# Side-chain swaps in a minibinder against a bacterial thioesterase

The target is a bacterial thioesterase, with this sequence: MSAGGTRPARPFQQRRTATAADIDELGHVNNAVYVRWIQDIATAHWRAVAPASAQENHIWVVVRHEIDYRKPTLPGEEVILSTWVGSPQGARFDRFVEITGPDGDVRVAARTWWALLDRQTMRPLRVRGDLVAPFRS

The starting minibinder has this sequence: MSPDAKFMVEVFLKVYGDMSPKEFKELLKEMIADYKAAGDYTPDDKEIFAEVAELFNIYIKEAEQ

Modelled complex:
């Protein structure tokens, strides 16, 4: 297992059903749609767990996505998005996302790198333990 | 170059786009001041920020070609 990438027993999760609008000419979910879903669950997790003052004072900017497309998702399939965080380093905070199908197999696995910014100054800030703790509860 | 310095330069470029040397210098000074005010400016951070400055100078030179 990669350092910092250990899936927790109860990750933050959302269910999503692929619609016709998500489907490309190959008959399955477009890779670009997965990028949107990955960013959506990251935003949802932050909004669900962070104190209001933290949300008011900070902005997260994604710097890098690494995404493995392992198995296609077909129209009408329901998938589960699961996400958790790694360890911060300076202004960087790593996030992991797994998208699993009804068969339990991982369809998409992603690691994303986020930078924390001060909302007023737009300057990078160190990610501190008090900001990390809500993601780990 | 450390991964932290490379990451930081990527953040600057993504958030601010092209910057003059003066703008970059001011941004870096303010960020160092933020770290110092928070009590988080270590010898390792000093080395990382020196590397950030070096990497950004290389980027500016390449963009001018």
């Amino acid at each position: 297992m990669s350092a910092g990438g250990t899936r927790p027993a109860r990750p933050f999760q959302q269910r999503r059903t692929a619609t016709a609008a998500d489907i490309d000419e190959l008959g399955h979910v477009n890779n670009a749609v997965y990028v949107r879903w990955i960013q959506d669950i990251a935003t949802a997790h932050w909004r669900a767990v962070a104190p209001a003052s933290a949300q008011e004072n900070h902005i997260w900017v994604v710097v890098r996505h690494e995404i493995d497309y392992r198995k296609p998702t077909l129209p009408g399939e329901e998938v589960i998005l699961s996400t958790w965080v790694g360890s911060p380093q300076g202004a960087r905070f790593d996030r992991f996302v797994e998208i699993t199908g009804p068969d339990g197999d991982v369809r998409v696995a992603a690691r994303t790198w986020w930078a924390l910014l001060d909302r007023q100054t737009m300057r990078p800030l160190r990610v501190r333990g008090d900001l990390v703790a809500p993601f780990r509860s | 170059m450390s991964p932290d310095a490379k990451f930081m330069v990527e953040v600057f470029l993504k958030v601010y786009g092209d910057m003059s040397p003066k703008e970059f210098k001011e941004l870096l000074k303010e960020m160092i001041a933020d770290y110092k005010a928070a009590g988080d400016y270590t010898p390792d951070d000093k080395e990382i920020f020196a590397e950030v400055a070096e990497l950004f100078n290389i980027y500016i030179k390449e963009a001018e070609q």

Every structure here is computed, and every verdict on binding is a prediction drawn from a modeled interface, not a measurement.

Mutant 1. Changing Glu26 to Lys and Asp34 to Asn, both in the binder's second helix, is predicted to be deleterious. Position 26 has no lasting contact with the target in either form. Asp34 makes a salt bridge with target Arg123, whereas the uncharged Asn only grazes it. Binder Glu30 picks up a bridge to that arginine, apparently without making up the loss. The starting design remains the running best.

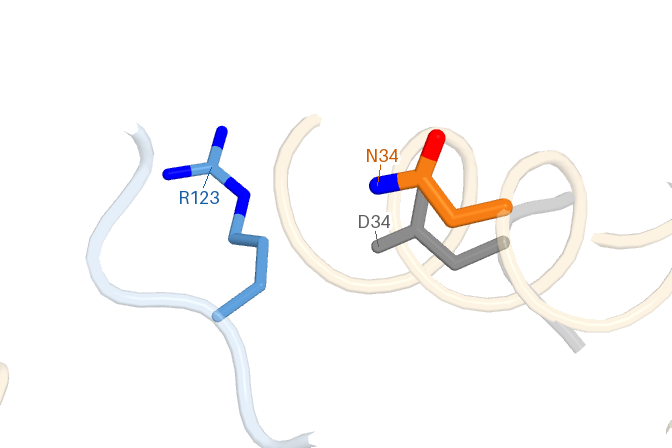
Asp34 to Asn beside target Arg123, with the old side chain in gray, the new one in orange and target residues in blue. Here and below, any dashes link polar atoms that lie close in one sampled model; the description keeps to bonds found in a majority of the models.

Mutant 2. Tyr16 to Trp, in the loop after the binder's first helix, is predicted to be deleterious. Tyr16 rests against target Met122 and hydrogen-bonds to its backbone. Trp is bulkier and has no hydroxyl, so it may be unable to reproduce that arrangement. The mutant cannot be placed reliably on the target, which leaves this explanation tentative.

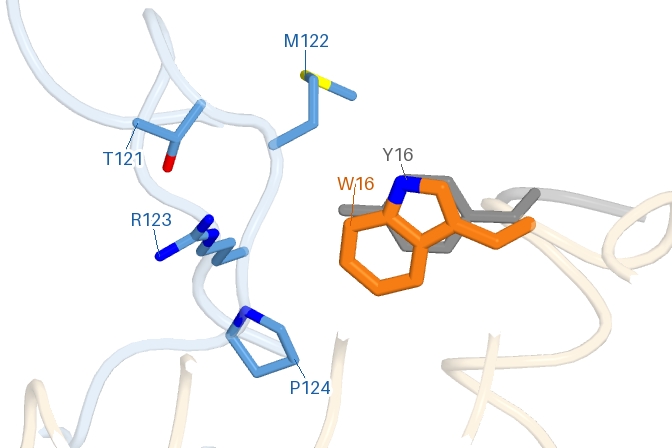
Tyr16 to Trp, with target Thr121, Met122, Arg123 and Pro124.

Mutant 3. Asp34 to Tyr together with Asp40 to Trp is predicted to be strongly deleterious. Asp34 pairs with target Arg123. Asp40, in the loop after the binder's second helix, forms a salt bridge with target Arg128, lies against target Arg126 and hydrogen-bonds to it through the backbone. No dependable pose emerges, but trading two acids for large neutral rings plausibly suits this positively charged stretch poorly.

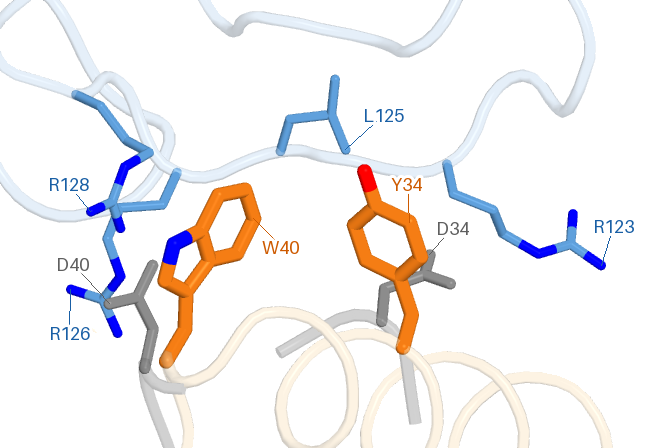
Asp40 to Trp and Asp34 to Tyr, with target Arg123, Leu125, Arg126 and Arg128.

Mutant 4. Combining Asp34 to Asn with Tyr35 to Phe gives a change predicted to be deleterious. The first swap again removes the charge facing target Arg123. The second takes the hydroxyl off the neighboring ring, which leans on target Arg126. The mutant's placement is uncertain, and since Asn34 also appears in the unfavorable first mutant, little can be concluded about Phe35 itself.

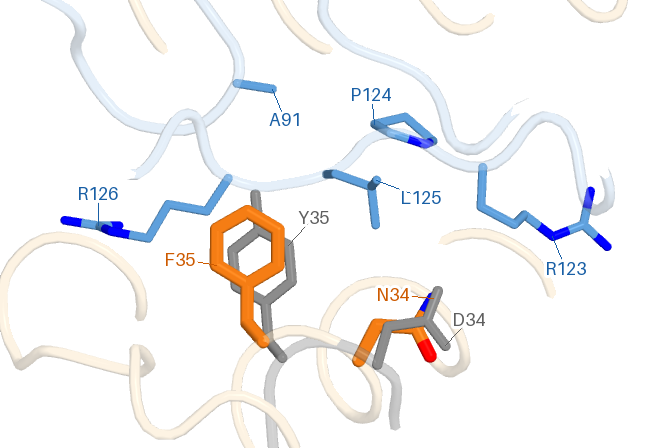
Tyr35 to Phe and Asp34 to Asn, with target Ala91, Arg123, Pro124, Leu125 and Arg126.

Mutant 5. Tyr16 to Trp returns alongside Ala38 to Gln, and the pair is predicted to be deleterious. Ala38, in the second helix, only brushes target Arg128. A longer polar side chain might reach further, but the model offers no trustworthy pose in which to check. Gln38 does not rescue the replacement of Tyr16, the binder's link to the backbone of target Met122.

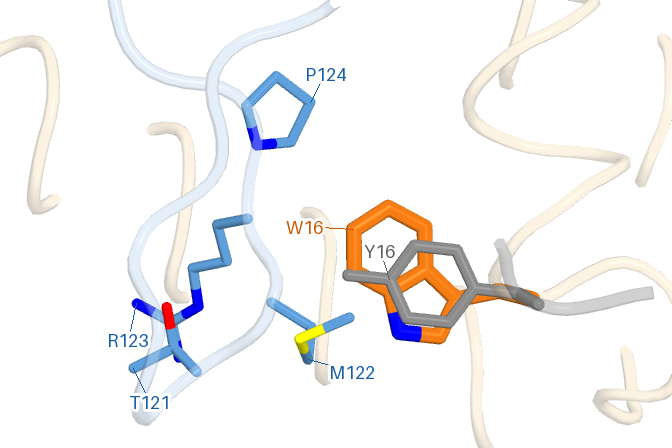
Tyr16 to Trp, shown with target residues Thr121 through Pro124.

Mutant 6. Glu10 to Arg in the first helix, with Leu55 to Gln in the third, is predicted to be beneficial. Glu10 hardly reaches target Val63, while the longer Arg settles against this strand residue. Binder Lys14 also gains a hydrogen bond to the backbone of target Val62. Position 55 stays clear of the target, so Arg10 is the more visible explanation, though neither swap is tested alone. Both enter the running best.

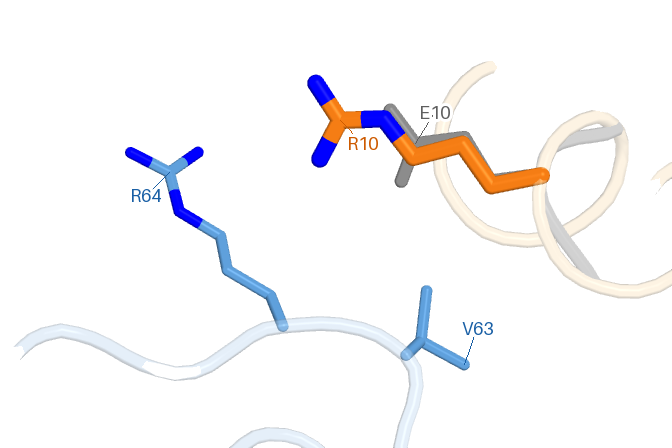
Glu10 to Arg, with target Val63 and Arg64.

Mutant 7. On its own, Tyr35 to Trp is predicted to be beneficial. In the running best, Tyr35 only skims target Pro124, Leu125 and Arg126. The broader indole lies against all of them, extends to target Gly90 and Ala91 in a neighboring loop, and hydrogen-bonds to the backbone of Pro124. Binder Phe7 also gains contact with target Trp114. Trp probably succeeds by filling the space between the loops while offering a ring NH as a donor, and it is carried forward.

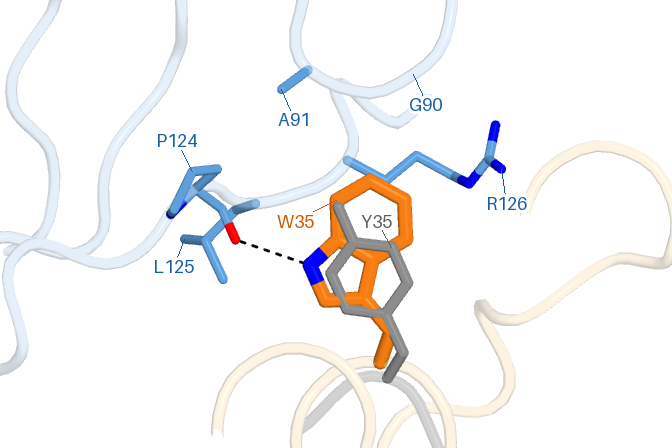
Tyr35 to Trp, with target Gly90, Ala91, Pro124, Leu125 and Arg126.

Mutant 8. Two swaps in the first helix, Met8 to Phe and Val15 to Leu, are together predicted to be deleterious. Met8 touches target Pro124, but the stiffer Phe meets target Ala91 instead. Leu15 keeps the contact that Val makes with target Leu117. Nearby, binder Phe7 gains contact with Ala91, and binder Asp4 loses the salt bridge it has by now formed with target Arg92. The added bulk may shift the helix, though either swap could be responsible.

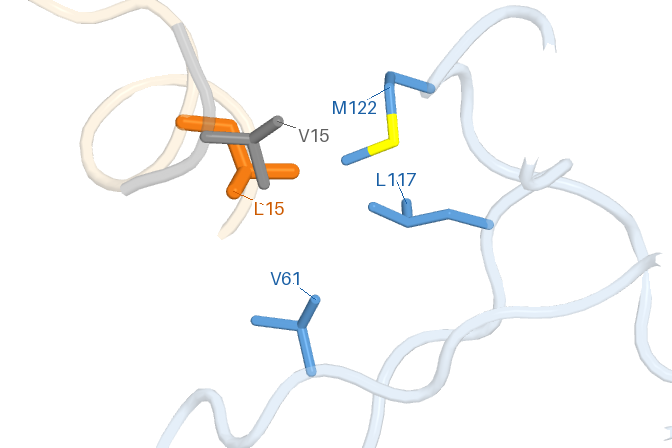
Val15 to Leu, with target Val61, Leu117 and Met122.

Mutant 9. Phe7 to Gln paired with Asp40 to Gln is predicted to be strongly deleterious. Phe7, in the first helix, covers a patch of the target's strands made of Val63, Arg92, Trp113, Trp114 and Ala115. Asp40 supplies the charge opposite target Arg128. Gln offers neither an aromatic face nor a negative charge, so both sites probably suffer, although the model finds no convincing placement for this mutant.

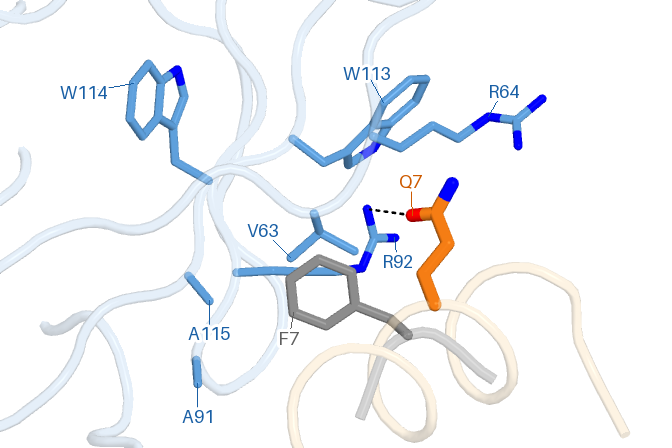
Phe7 to Gln, with target Val63, Arg92, Trp113, Trp114 and Ala115.

Mutant 10. Lys29 to Glu and Met31 to Val, both in the second helix, make a mutant that is predicted to be beneficial. Neither residue at position 29 holds a contact with the target. Met31 lies against target Pro124, whereas the shorter, branched Val meets target Arg123. A compact side chain may let this loop sit more comfortably against the helix, but the contacts alone do not establish why. The running best takes on both swaps.

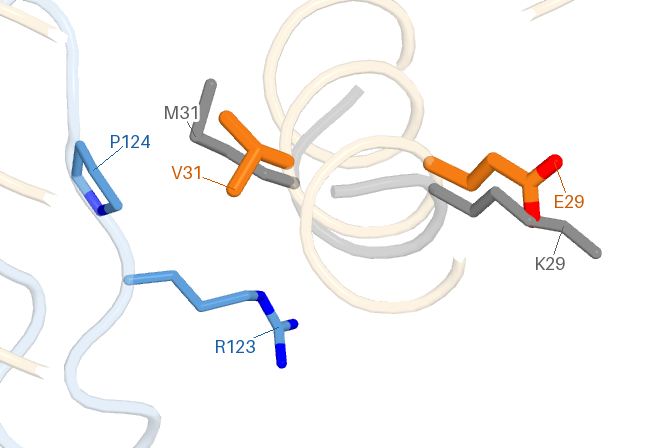
Met31 to Val and Lys29 to Glu, with target Arg123 and Pro124.

Mutant 11. The single swap Phe7 to Lys is predicted to be strongly deleterious. It takes the ring off the patch around target Val63, Trp113 and Ala115, and puts a positive charge where target Arg92 is close by. Lost nonpolar packing and charge repulsion are both plausible causes, but the pose is too uncertain to distinguish them.

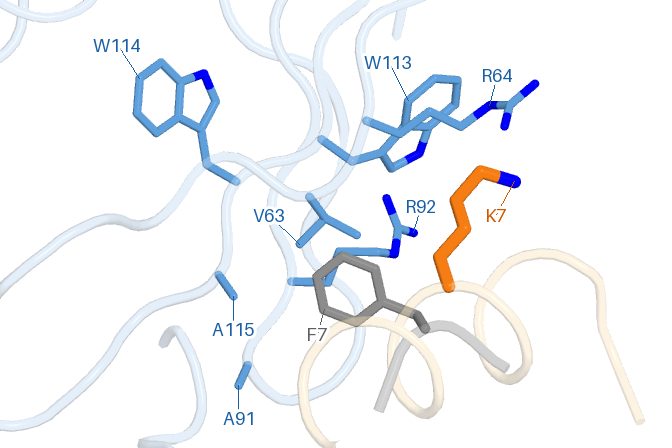
Phe7 to Lys, with target Val63, Arg64, Arg92, Trp113 and Ala115.

Mutant 12. Making Val31 to Leu and Asp40 to Ser together is predicted to be strongly deleterious. Leu31 contacts target Pro124 in place of Arg123, much as Met does. Ser40 preserves the packing and backbone hydrogen bond with target Arg126, but has only a hydrogen bond to target Arg128 where Asp has a salt bridge. The interface looks similar, yet the lost charge, the larger side chain at 31, or both appear costly.

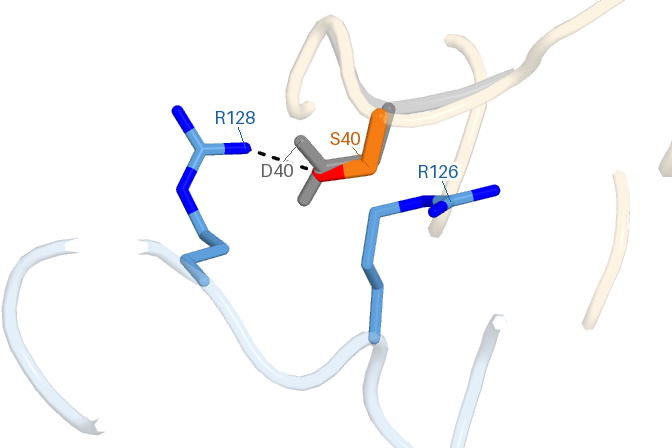
Asp40 to Ser, with target Arg126 and Arg128.

Mutant 13. Asp34 to Gly, with no other swap, is predicted to be deleterious. The salt bridge to target Arg123 disappears, binder Glu30 stops resting against that arginine, and binder Val31 picks up target Pro124. This isolates the value of Asp34 and agrees with the earlier replacements there. The missing charge is the likely common cause, although Gly may also loosen the helix.

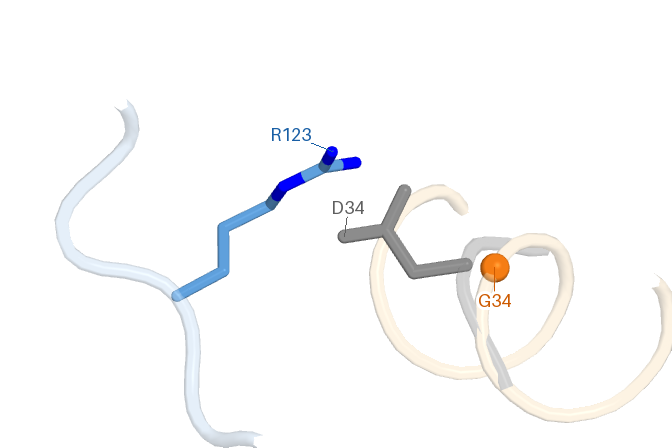
Asp34 to Gly, with target Arg123.

Mutant 14. Phe7 to Tyr is predicted to be strongly deleterious, despite adding only a hydroxyl. Tyr still touches target Val63 and Arg92 but no longer reaches target Trp113, Trp114 or Ala115, and binder Lys14 loses its contact with target Val61. The site seems to have little room for a polar tip on the ring, so being aromatic is not enough here.

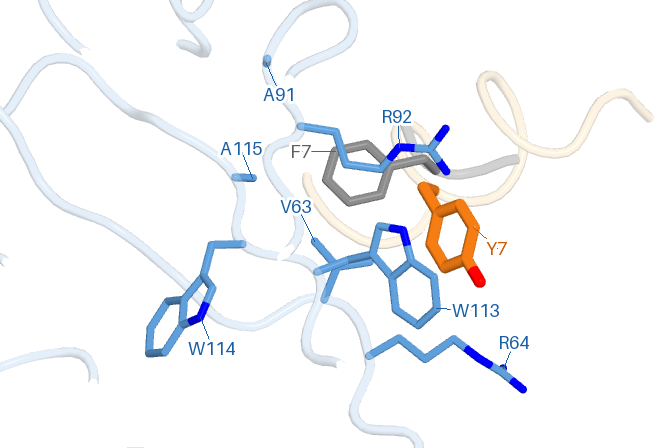
Phe7 to Tyr, with target Val63, Arg92, Trp113, Trp114 and Ala115.

Mutant 15. For Leu27 to Lys plus Asp34 to Pro, the change is predicted to be strongly deleterious. Both second-helix positions lose their hold on target Arg123, as does binder Glu30. Binder Phe12 leaves target Pro124, which Val31 now touches, and Tyr16 loses its hydrogen bond to target Met122. Lys brings a like charge toward the arginine and Pro tends to break helices, so either could account for the spreading disruption.

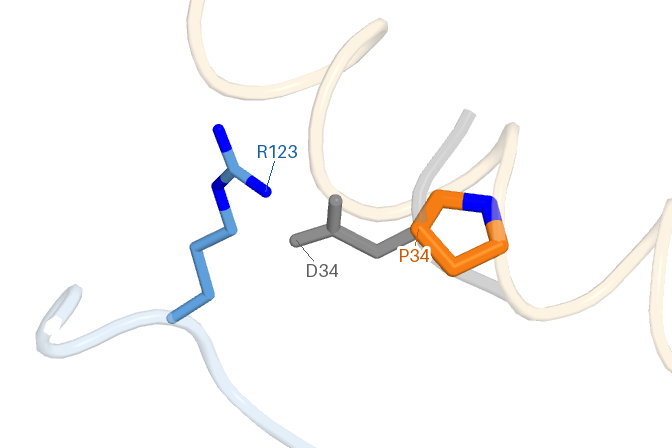
Asp34 to Pro, with target Arg123.

Mutant 16. Tyr59 to Trp, in the binder's third helix, is predicted to be beneficial. Neither ring makes a sustained contact with the target. Elsewhere, binder Val15 gains packing on target Val61 and Tyr16 on target Met122, while Phe7 gives up target Trp114 and Phe12 gives up target Pro124. The effect is presumably indirect, perhaps a change in how the helices sit together, and these contacts do not clearly explain it. Trp59 joins the running best.

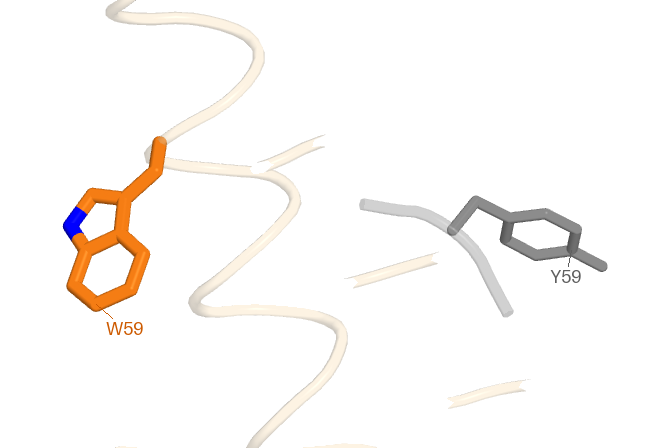
Tyr59 to Trp, with the old binder laid onto the new pose and no target residue near enough to be drawn.

Mutant 17. Phe7 to Asp, made with Arg10 to Gln, is predicted to be deleterious. Asp7 forms salt bridges with target Arg64 and Arg92 but loses target Trp113 and Ala115. Gln10 removes a positive charge near Arg64, yet only just touches target Val63. Binder Asp4, Val11 and Lys14 lose packing on target Gln89, Ala115 and Val61, respectively, while binder Ala38 gains a backbone hydrogen bond to target Arg128. Better charge matching may explain why this setback is smaller than with other Phe7 replacements, but it apparently cannot repay the lost packing.

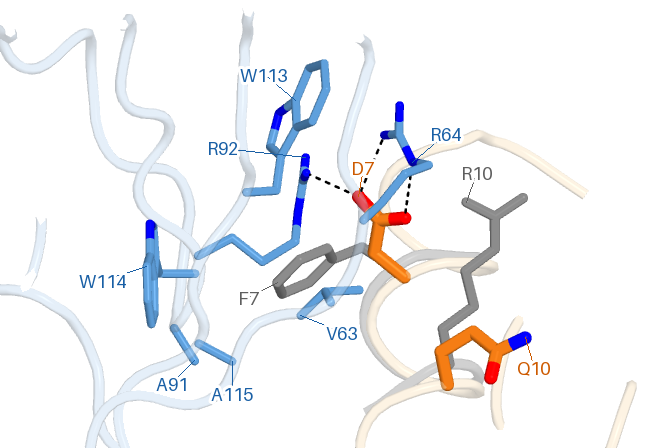
Phe7 to Asp and Arg10 to Gln, with target Val63, Arg64, Arg92, Trp113 and Ala115.

Mutant 18. Glu29 to Lys, restoring the starting residue, is predicted to be neutral. Neither side chain engages the target steadily, and reversing the charge makes little difference. This suggests that the gain in mutant 10 comes mainly from Val31. The running best keeps Glu29.

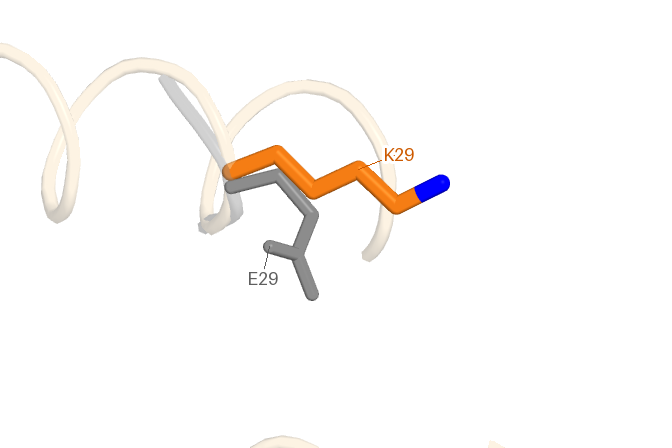
Glu29 to Lys, with no target residue close enough to be drawn.

The best design overall is mutant 16, which carries Glu10 to Arg, Lys29 to Glu, Met31 to Val, Tyr35 to Trp, Leu55 to Gln and Tyr59 to Trp. It is predicted to bind far better than the starting design, and its interface is modeled with confidence.

Its sequence is: MSPDAKFMVRVFLKVYGDMSPKEFKELLEEVIADWKAAGDYTPDDKEIFAEVAEQFNIWIKEAEQ

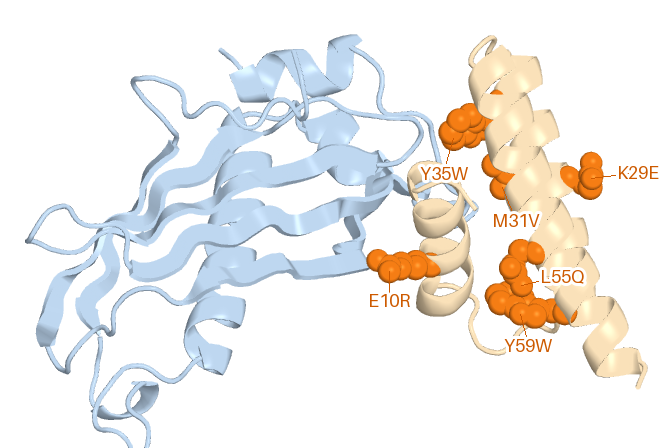
The whole final complex, with the target in pale blue, the binder in pale orange and the side chains that differ from the start as orange spheres.

On the target's strands, the predictions favor close, largely nonpolar packing by the binder's first helix. Phe at binder position 7 is preferred to every alternative tried, covering target Val63, Arg92, Trp113 and Ala115. Binder Val11, Val15 and the long side chains of Arg10 and Lys14 extend this surface, with Lys14 also bonding to the target backbone and Asp4 pairing with target Arg92.

Along the target loop from Met122 to Arg128, the predictions favor acids opposite the arginines and well-fitted side chains between them. Binder Glu30 and Asp34 pair with Arg123, Asp45 with Arg126, and Asp40 with Arg128. Trp35 supplies broad packing and a hydrogen bond to the target backbone, Tyr16 holds the backbone of Met122, and a compact Val appears to suit position 31. Away from the interface, Trp is favored at position 59, while position 29 accepts either charge.

The predictions argue against polar or charged groups at binder position 7, losing the acids at 34 and 40, Trp at 16, and enlarging positions 8 and 15 together. New salt bridges seem a poor trade when they cost the packing on the target's strands.